A tryptophan on a helix, with nonpolar side chains, basic residues and a loop aspartate for neighbours, was the most distinctive residue of the site. The target was a lytic murein transglycosylase, or possibly one domain of it, from an unclassified member of the Synergistota, and the binder was a nanobody.

Target sequence: METALVQAAAFWKYSIKYSAPIDLVIAVAQTESRFDPGARSPAGAAGVMQVMWRVHSGLLLANGIMDEAQLHDPELGIAAGSLLLSRYLRAEGDVKTALGRYFGGSPTVYWKRVSRNLEWLHRADIVPRLAP

Starting nanobody, numbered sequentially along the chain: DVQLQASGGGSVQAGGSLRLSCVASQNGIRFYEVGWYRQVPGSQRERVALIVSTFINYAGSVEGRFTISRDNAKNSIYLQMNNLKPEDSAVYYCRARNIDDYWGQGTQVTVSS

The predicted pose of the binder on its target:
């Protein structure tokens, strides 16, 4: 009941709060951690959304995420990732470039990974189709 | 292979309206992202309007005057341009994306004062 329900509620809540496409947020979470709140990369990416505290601490503090450990909380980690993704979408000229900023590496490689997860989510009808 | 065909450009006086259309050559393709971009000679192509799933965004210079939309049944992407200004003069390109990236050939919009 557990972390899966907490994550589902968080995806809804924070995609609405930050005006981020919920399917994109979920696809990023699947790509980054397969929804594992305990995930941590060698470079310090933390939680379900693999957010880097050292890179984003100022923004996160301003938005009520008060320390690095909170990125491992399923709800607050999803909030952090949703916030970042929304900001990159607003700043960039397309979804691929925005995801490249999120990932910090090749936009082409990352977009390919995320878009395959988007296709899977849409075929499985896990999230209502929002684009035609 | 998918082809995007843009149309609807033309000449109009300031304050006028135009509606751009962009039709995909294949039926049933679902694009995650669609958008309109514009370019004047010697400048970089700039985003005008974008739809990513439920997210819609406009360049500040066109917000309130332009509306992007799409019609799945017609495999079409539209840009309604109202209250046009001379600075809106450009070649307008549609763009659509799923895993792959597709651009239309462009349609010229010329707004005279």

Nothing was tested at the bench, so all structures and binding effects here are model predictions.

In the starting complex, binder Y32 in CDR1 and S53 in CDR2 hydrogen-bonded to target D23. In CDR3, R95 and R97 formed salt bridges with target D94, and the backbone of N98 and I99 hydrogen-bonded to that tryptophan, W111. Each variant was made from, and compared with, the best design so far, called the reference.

The replacements Y32→W, S53→T and N98→K made the nanobody much less likely to bind, by the model. Besides bonding to target D23, Y32 had rested against L24, L118 and H122. The variant could not be placed reliably. Enlarging both partners of D23 may have upset that region, although the CDR3 change could also have contributed.

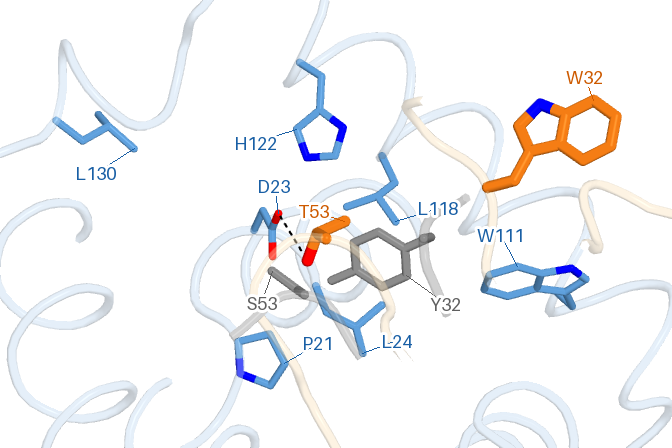
Y32→W and S53→T are shown near target P21, D23, L24 and H122, with old side chains gray, new ones orange and target residues blue. Dashes in these pictures mark polar contacts in a single prediction; only those that persist from model to model count as bonds in the text.

A CDR2 variant with L50→H, F55→W and N57→E was strongly disfavored by the calculation. F55 had lain against target P21, L89 and R90, whereas L50 only grazed target G93 and D94, and N57 only grazed R90. No dependable pose emerged. Disturbed packing at position 55 was one plausible cause, but it could not be separated from the other changes.

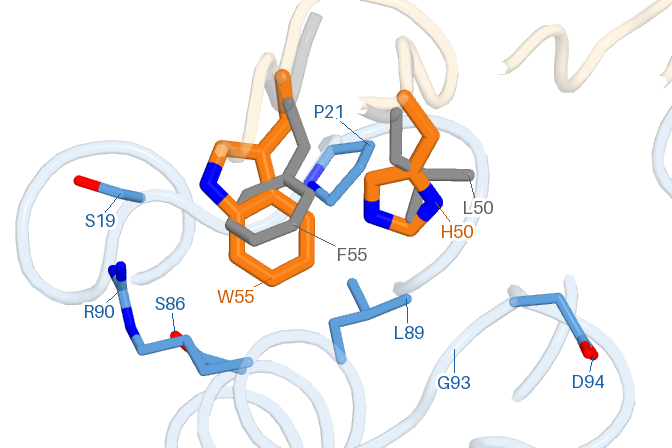
F55→W and L50→H are overlaid on the reference pose near target P21, L89, R90, G93 and D94.

With Y32→K, S53→D and F55→L, predicted affinity decreased sharply. The model found no trustworthy arrangement. In the old one, the new aspartate would have faced the like charge of target D23, and the aromatic packing of binder Y32 and F55 would have been missing.

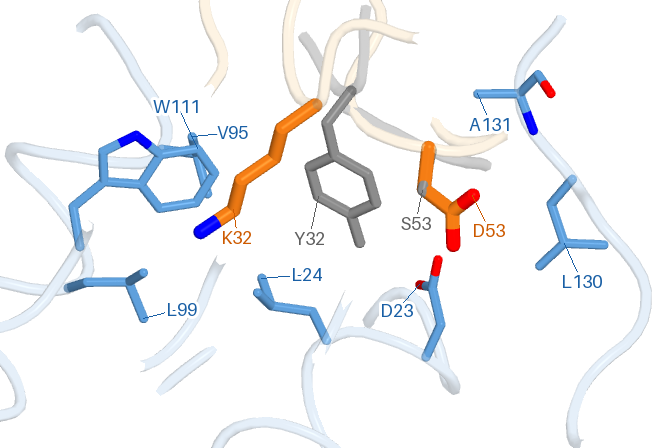
Y32→K and S53→D are overlaid on the reference pose near target D23, L24, V95 and W111.

The combination of F31→Y, R97→N and I99→D underperformed badly in silico. F31 in CDR1 had made no lasting contact, but R97 had paired with target D94 and leaned on K96 and W111, and I99 had touched target S115. Losing the arginine seemed a likely contributor, though the variant's pose was too uncertain to interpret.

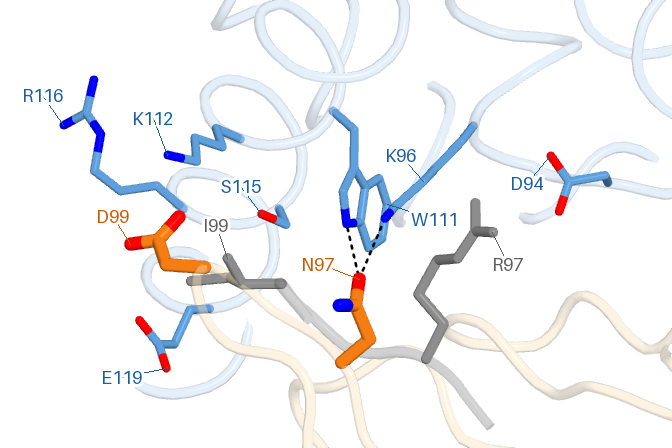
R97→N and I99→D are shown with target D94, K96, W111, S115 and R116.

The variant carrying Y32→L, V52→F and N57→T was expected to be a stronger binder and became the reference. In CDR2, V52 had reached only target V95, whereas the phenylalanine spread across P21, L24, V95, W111 and L118. L32 gave up the hydrogen bond to target D23 and settled against W111, S115 and L118. The pose shifted, with binder T57 and F55 now meeting target G93. Framework Y37 lost its bond to the G93 backbone, and binder E33 and R97 stopped packing against target D94. Fuller coverage of the nonpolar patch probably outweighed these losses, though no single replacement could be credited.

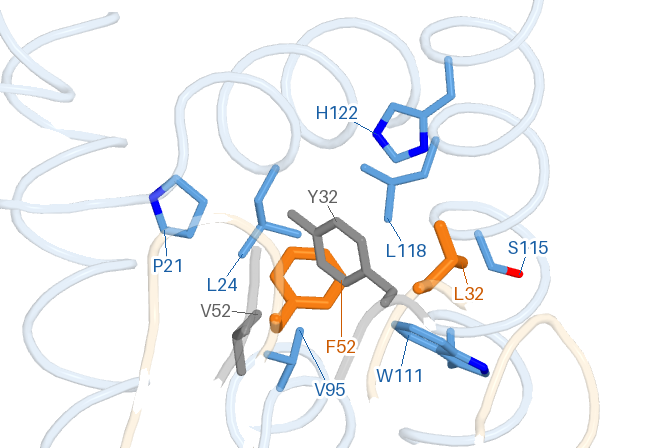
Y32→L and V52→F are shown among target P21, L24, V95, W111, S115 and L118.

T54→D, in CDR2, was disfavored by the calculation. The threonine had merely brushed target A20 and P21. The aspartate hydrogen-bonded to target W111 and S115 and lay against the tryptophan, but with the nanobody in a different pose. Its bonds therefore belonged to another, apparently poorer, arrangement and were not simple additions to the existing interface.

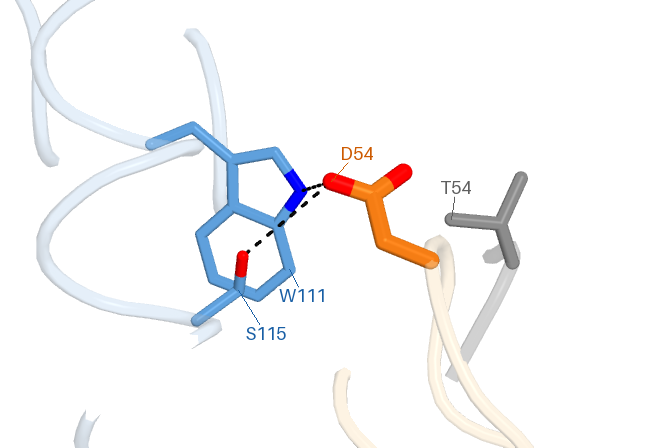
T54→D is shown beside target W111 and S115, with the reference binder laid onto the new pose.

With I99→E in CDR3, predicted affinity increased. In the reference, I99 had offered only its backbone hydrogen bond to target W111. Glutamate kept that bond, lay along target K112 and formed a salt bridge with R116. An acid probably suited this basic stretch of helix, which the isoleucine side chain had left unused. E99 was carried forward with L32, F52 and T57 as the new reference.

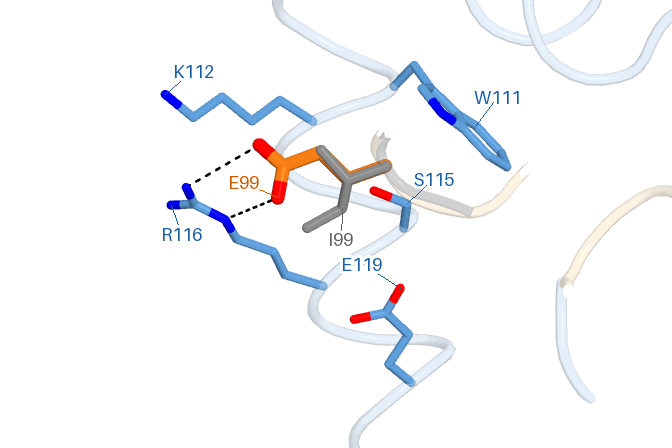
I99→E is shown with target W111, K112 and R116.

Together, T54→A, F55→W and R97→N gave what was expected to be a much weaker binder. In a shifted pose, A54 reached target L130, and W55 bonded to the backbone of target S19, retaining P21 and L89 but leaving R90 and G93. N97 hardly reached target W111 and lacked the arginine's contacts with D94 and K96. Binder E99 also lost its backbone bond, and binder R30 approached the like charge of target R129. The new contacts apparently did not make up for these costs.

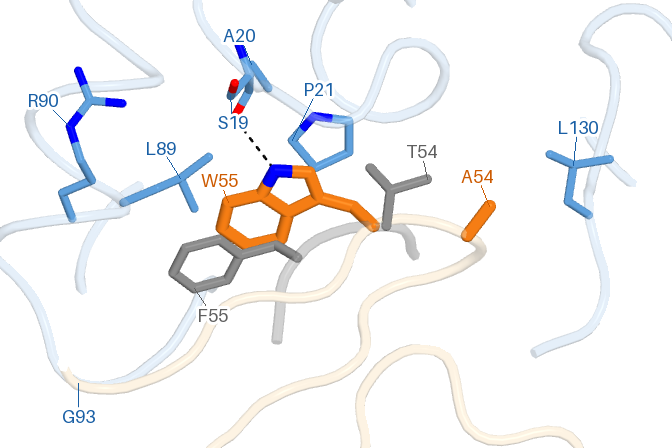
F55→W and T54→A are shown near target S19, P21, L89, R90 and L130.

L32→Y, which restored the starting residue, underperformed by a wide margin in silico. Leucine had fitted against target W111, S115 and L118, and with tyrosine no reliable pose was found. Tyrosine had been accommodated in the starting design, so context seemed to matter. Binder F52 now covered target L24 and L118, both once touched by Y32, and the two rings may have competed for space.

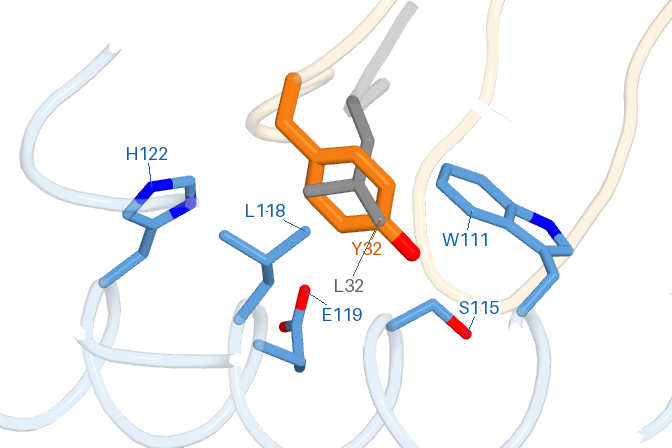
L32→Y is shown with target W111, S115, L118 and H122.

After E99→R, the model rated the nanobody far less likely to bind. The replacement removed the acidic partner of target R116 and would have brought a positive charge toward both R116 and K112. Repulsion was a reasonable inference, although there was no dependable structure to confirm it.

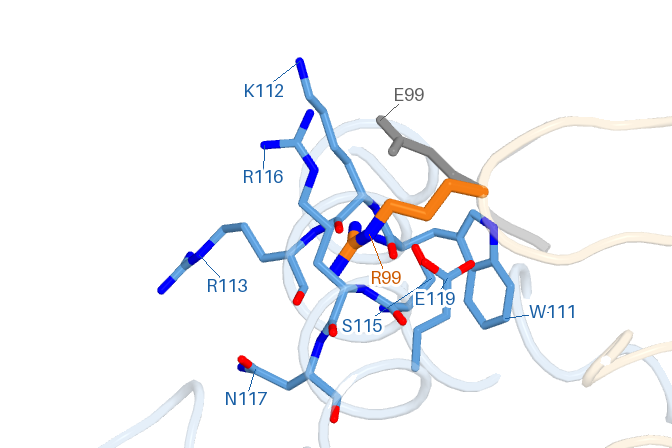
E99→R is overlaid on the reference pose near target W111, K112, R113 and R116.

For L32→P, E33→L and T57→S, predicted affinity decreased steeply. Despite sitting near the like charge of target D94, E33 in CDR1 had touched V95 and bonded to its backbone, a bond that a leucine side chain cannot make. Proline may also have distorted CDR1, and serine offered target G93 less surface than threonine. The complex was too uncertain to distinguish these explanations.

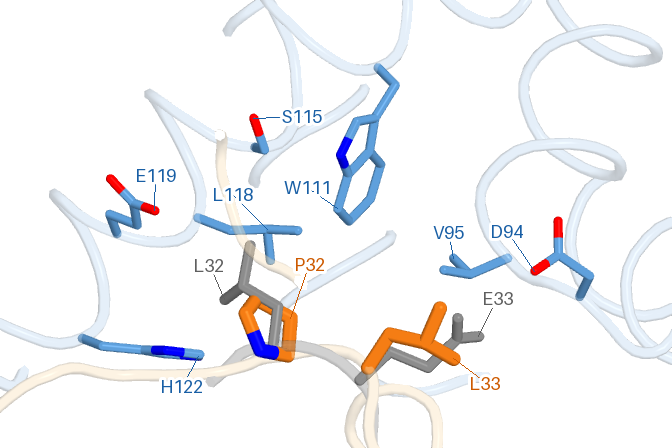
L32→P and E33→L are overlaid on the reference pose near target D94, V95, W111 and L118.

E99→W was heavily disfavored by the calculation. The tryptophan rested against target R116, but the salt bridge, the contact with K112 and the backbone bond to W111 all disappeared. A large ring appeared to be a poor substitute for the glutamate's charge and fit.

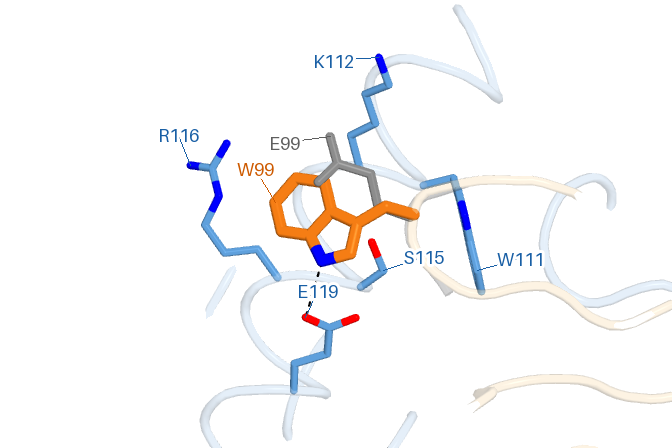
E99→W is shown beside target W111, K112 and R116.

The CDR3 replacement R95→D produced a variant expected to bind much more weakly. The arginine had formed a salt bridge with target D94, whereas the shorter, like-charged aspartate held no steady contact. Binder R97 also came away from target K96, and E99 lost its backbone bond to target W111. Framework R47 gained a bond to the backbone of target G93, and E99 added packing against target R116, but these seemingly could not compensate.

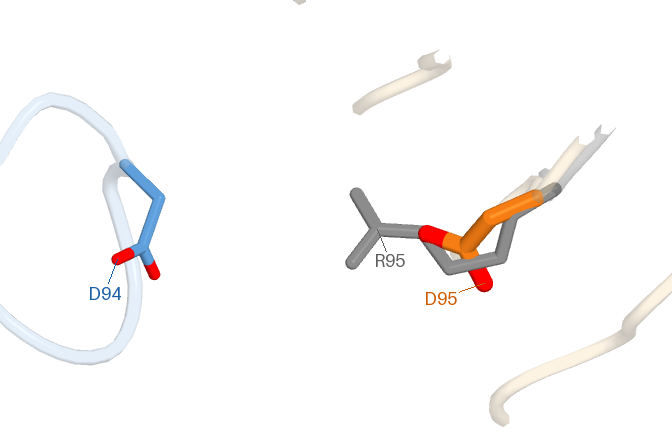
R95→D is shown with target D94.

With L32→N, the design greatly underperformed in silico. Of the leucine's target partners, W111, S115 and L118, asparagine kept only L118. Binder E33 lost its hold on target V95, and R47 its bond to the backbone of target E92. New contacts ran from binder F55 to target V95 and from N98 and E99 to target E119. A polar amide probably matched this largely nonpolar surface less well than leucine.

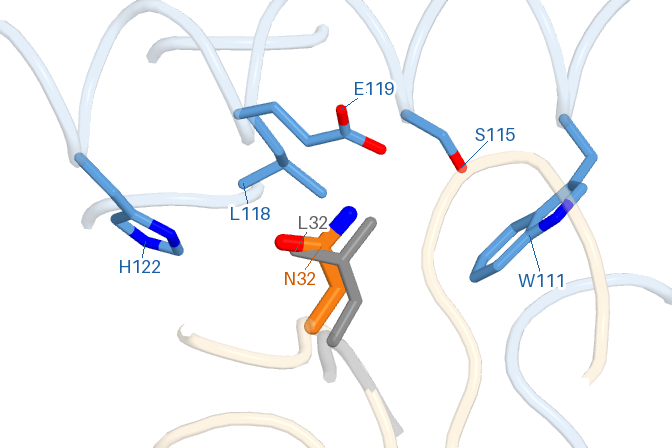
L32→N is shown with target W111, S115, L118 and E119.

Combining L32→Y, S53→V and R97→Y left the nanobody much less likely to bind, by the model. No credible pose was obtained. Valine lacked the hydroxyl that S53 had offered target D23, and Y97 had no charge to pair with target D94. Since L32→Y alone had already been very costly, the variant said little about the other two replacements.

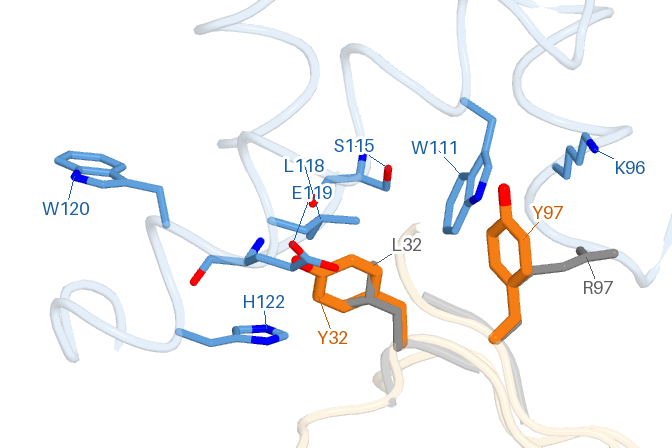
L32→Y and R97→Y are overlaid on the reference pose near target K96, W111, S115 and L118.

The best design overall carried Y32→L, V52→F, N57→T and I99→E. It was expected to be a much stronger binder than the starting nanobody, and its interface was modelled with confidence.

Final sequence: DVQLQASGGGSVQAGGSLRLSCVASQNGIRFLEVGWYRQVPGSQRERVALIFSTFITYAGSVEGRFTISRDNAKNSIYLQMNNLKPEDSAVYYCRARNEDDYWGQGTQVTVSS

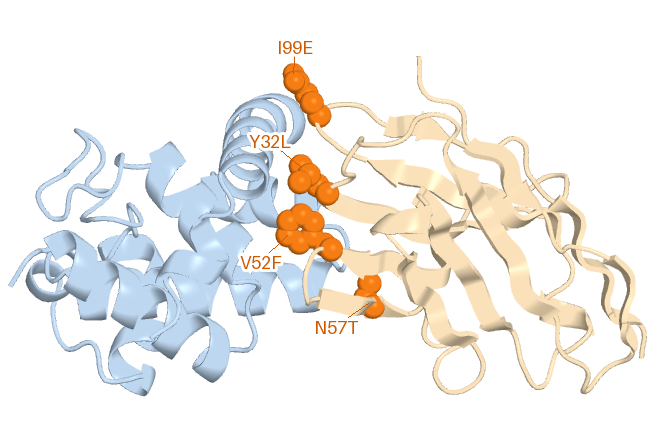
The whole final complex is shown with the target pale blue, the binder pale orange and the side chains that differ from the start as orange spheres.

On this target, the predictions favored a nonpolar centre flanked by complementary charges. Phenylalanine at binder position 52 covered target P21, L24, V95 and L118, while leucine at 32 met W111, S115 and L118. Binder F55 extended the packing to target L89 and R90 and, with T57, to G93. Arginines at 95 and 97 paired with target D94, and glutamate at 99 with target R116. Hydrogen bonds completed the interface, from binder S53 to target D23, from E33 and R47 to the target backbone, and from the CDR3 backbone to target W111.

Single replacements gave the clearest support for binder L32, R95 and E99, whereas positions 33, 52, 53, 55, 57 and 97 were changed only in combinations. The predictions argued against asparagine at 32, tyrosine there alongside F52, aspartate at 54 or 95, and arginine or tryptophan at 99. Every combination that altered S53, F55 or R97 was also strongly disfavored, which made keeping those residues the safer choice.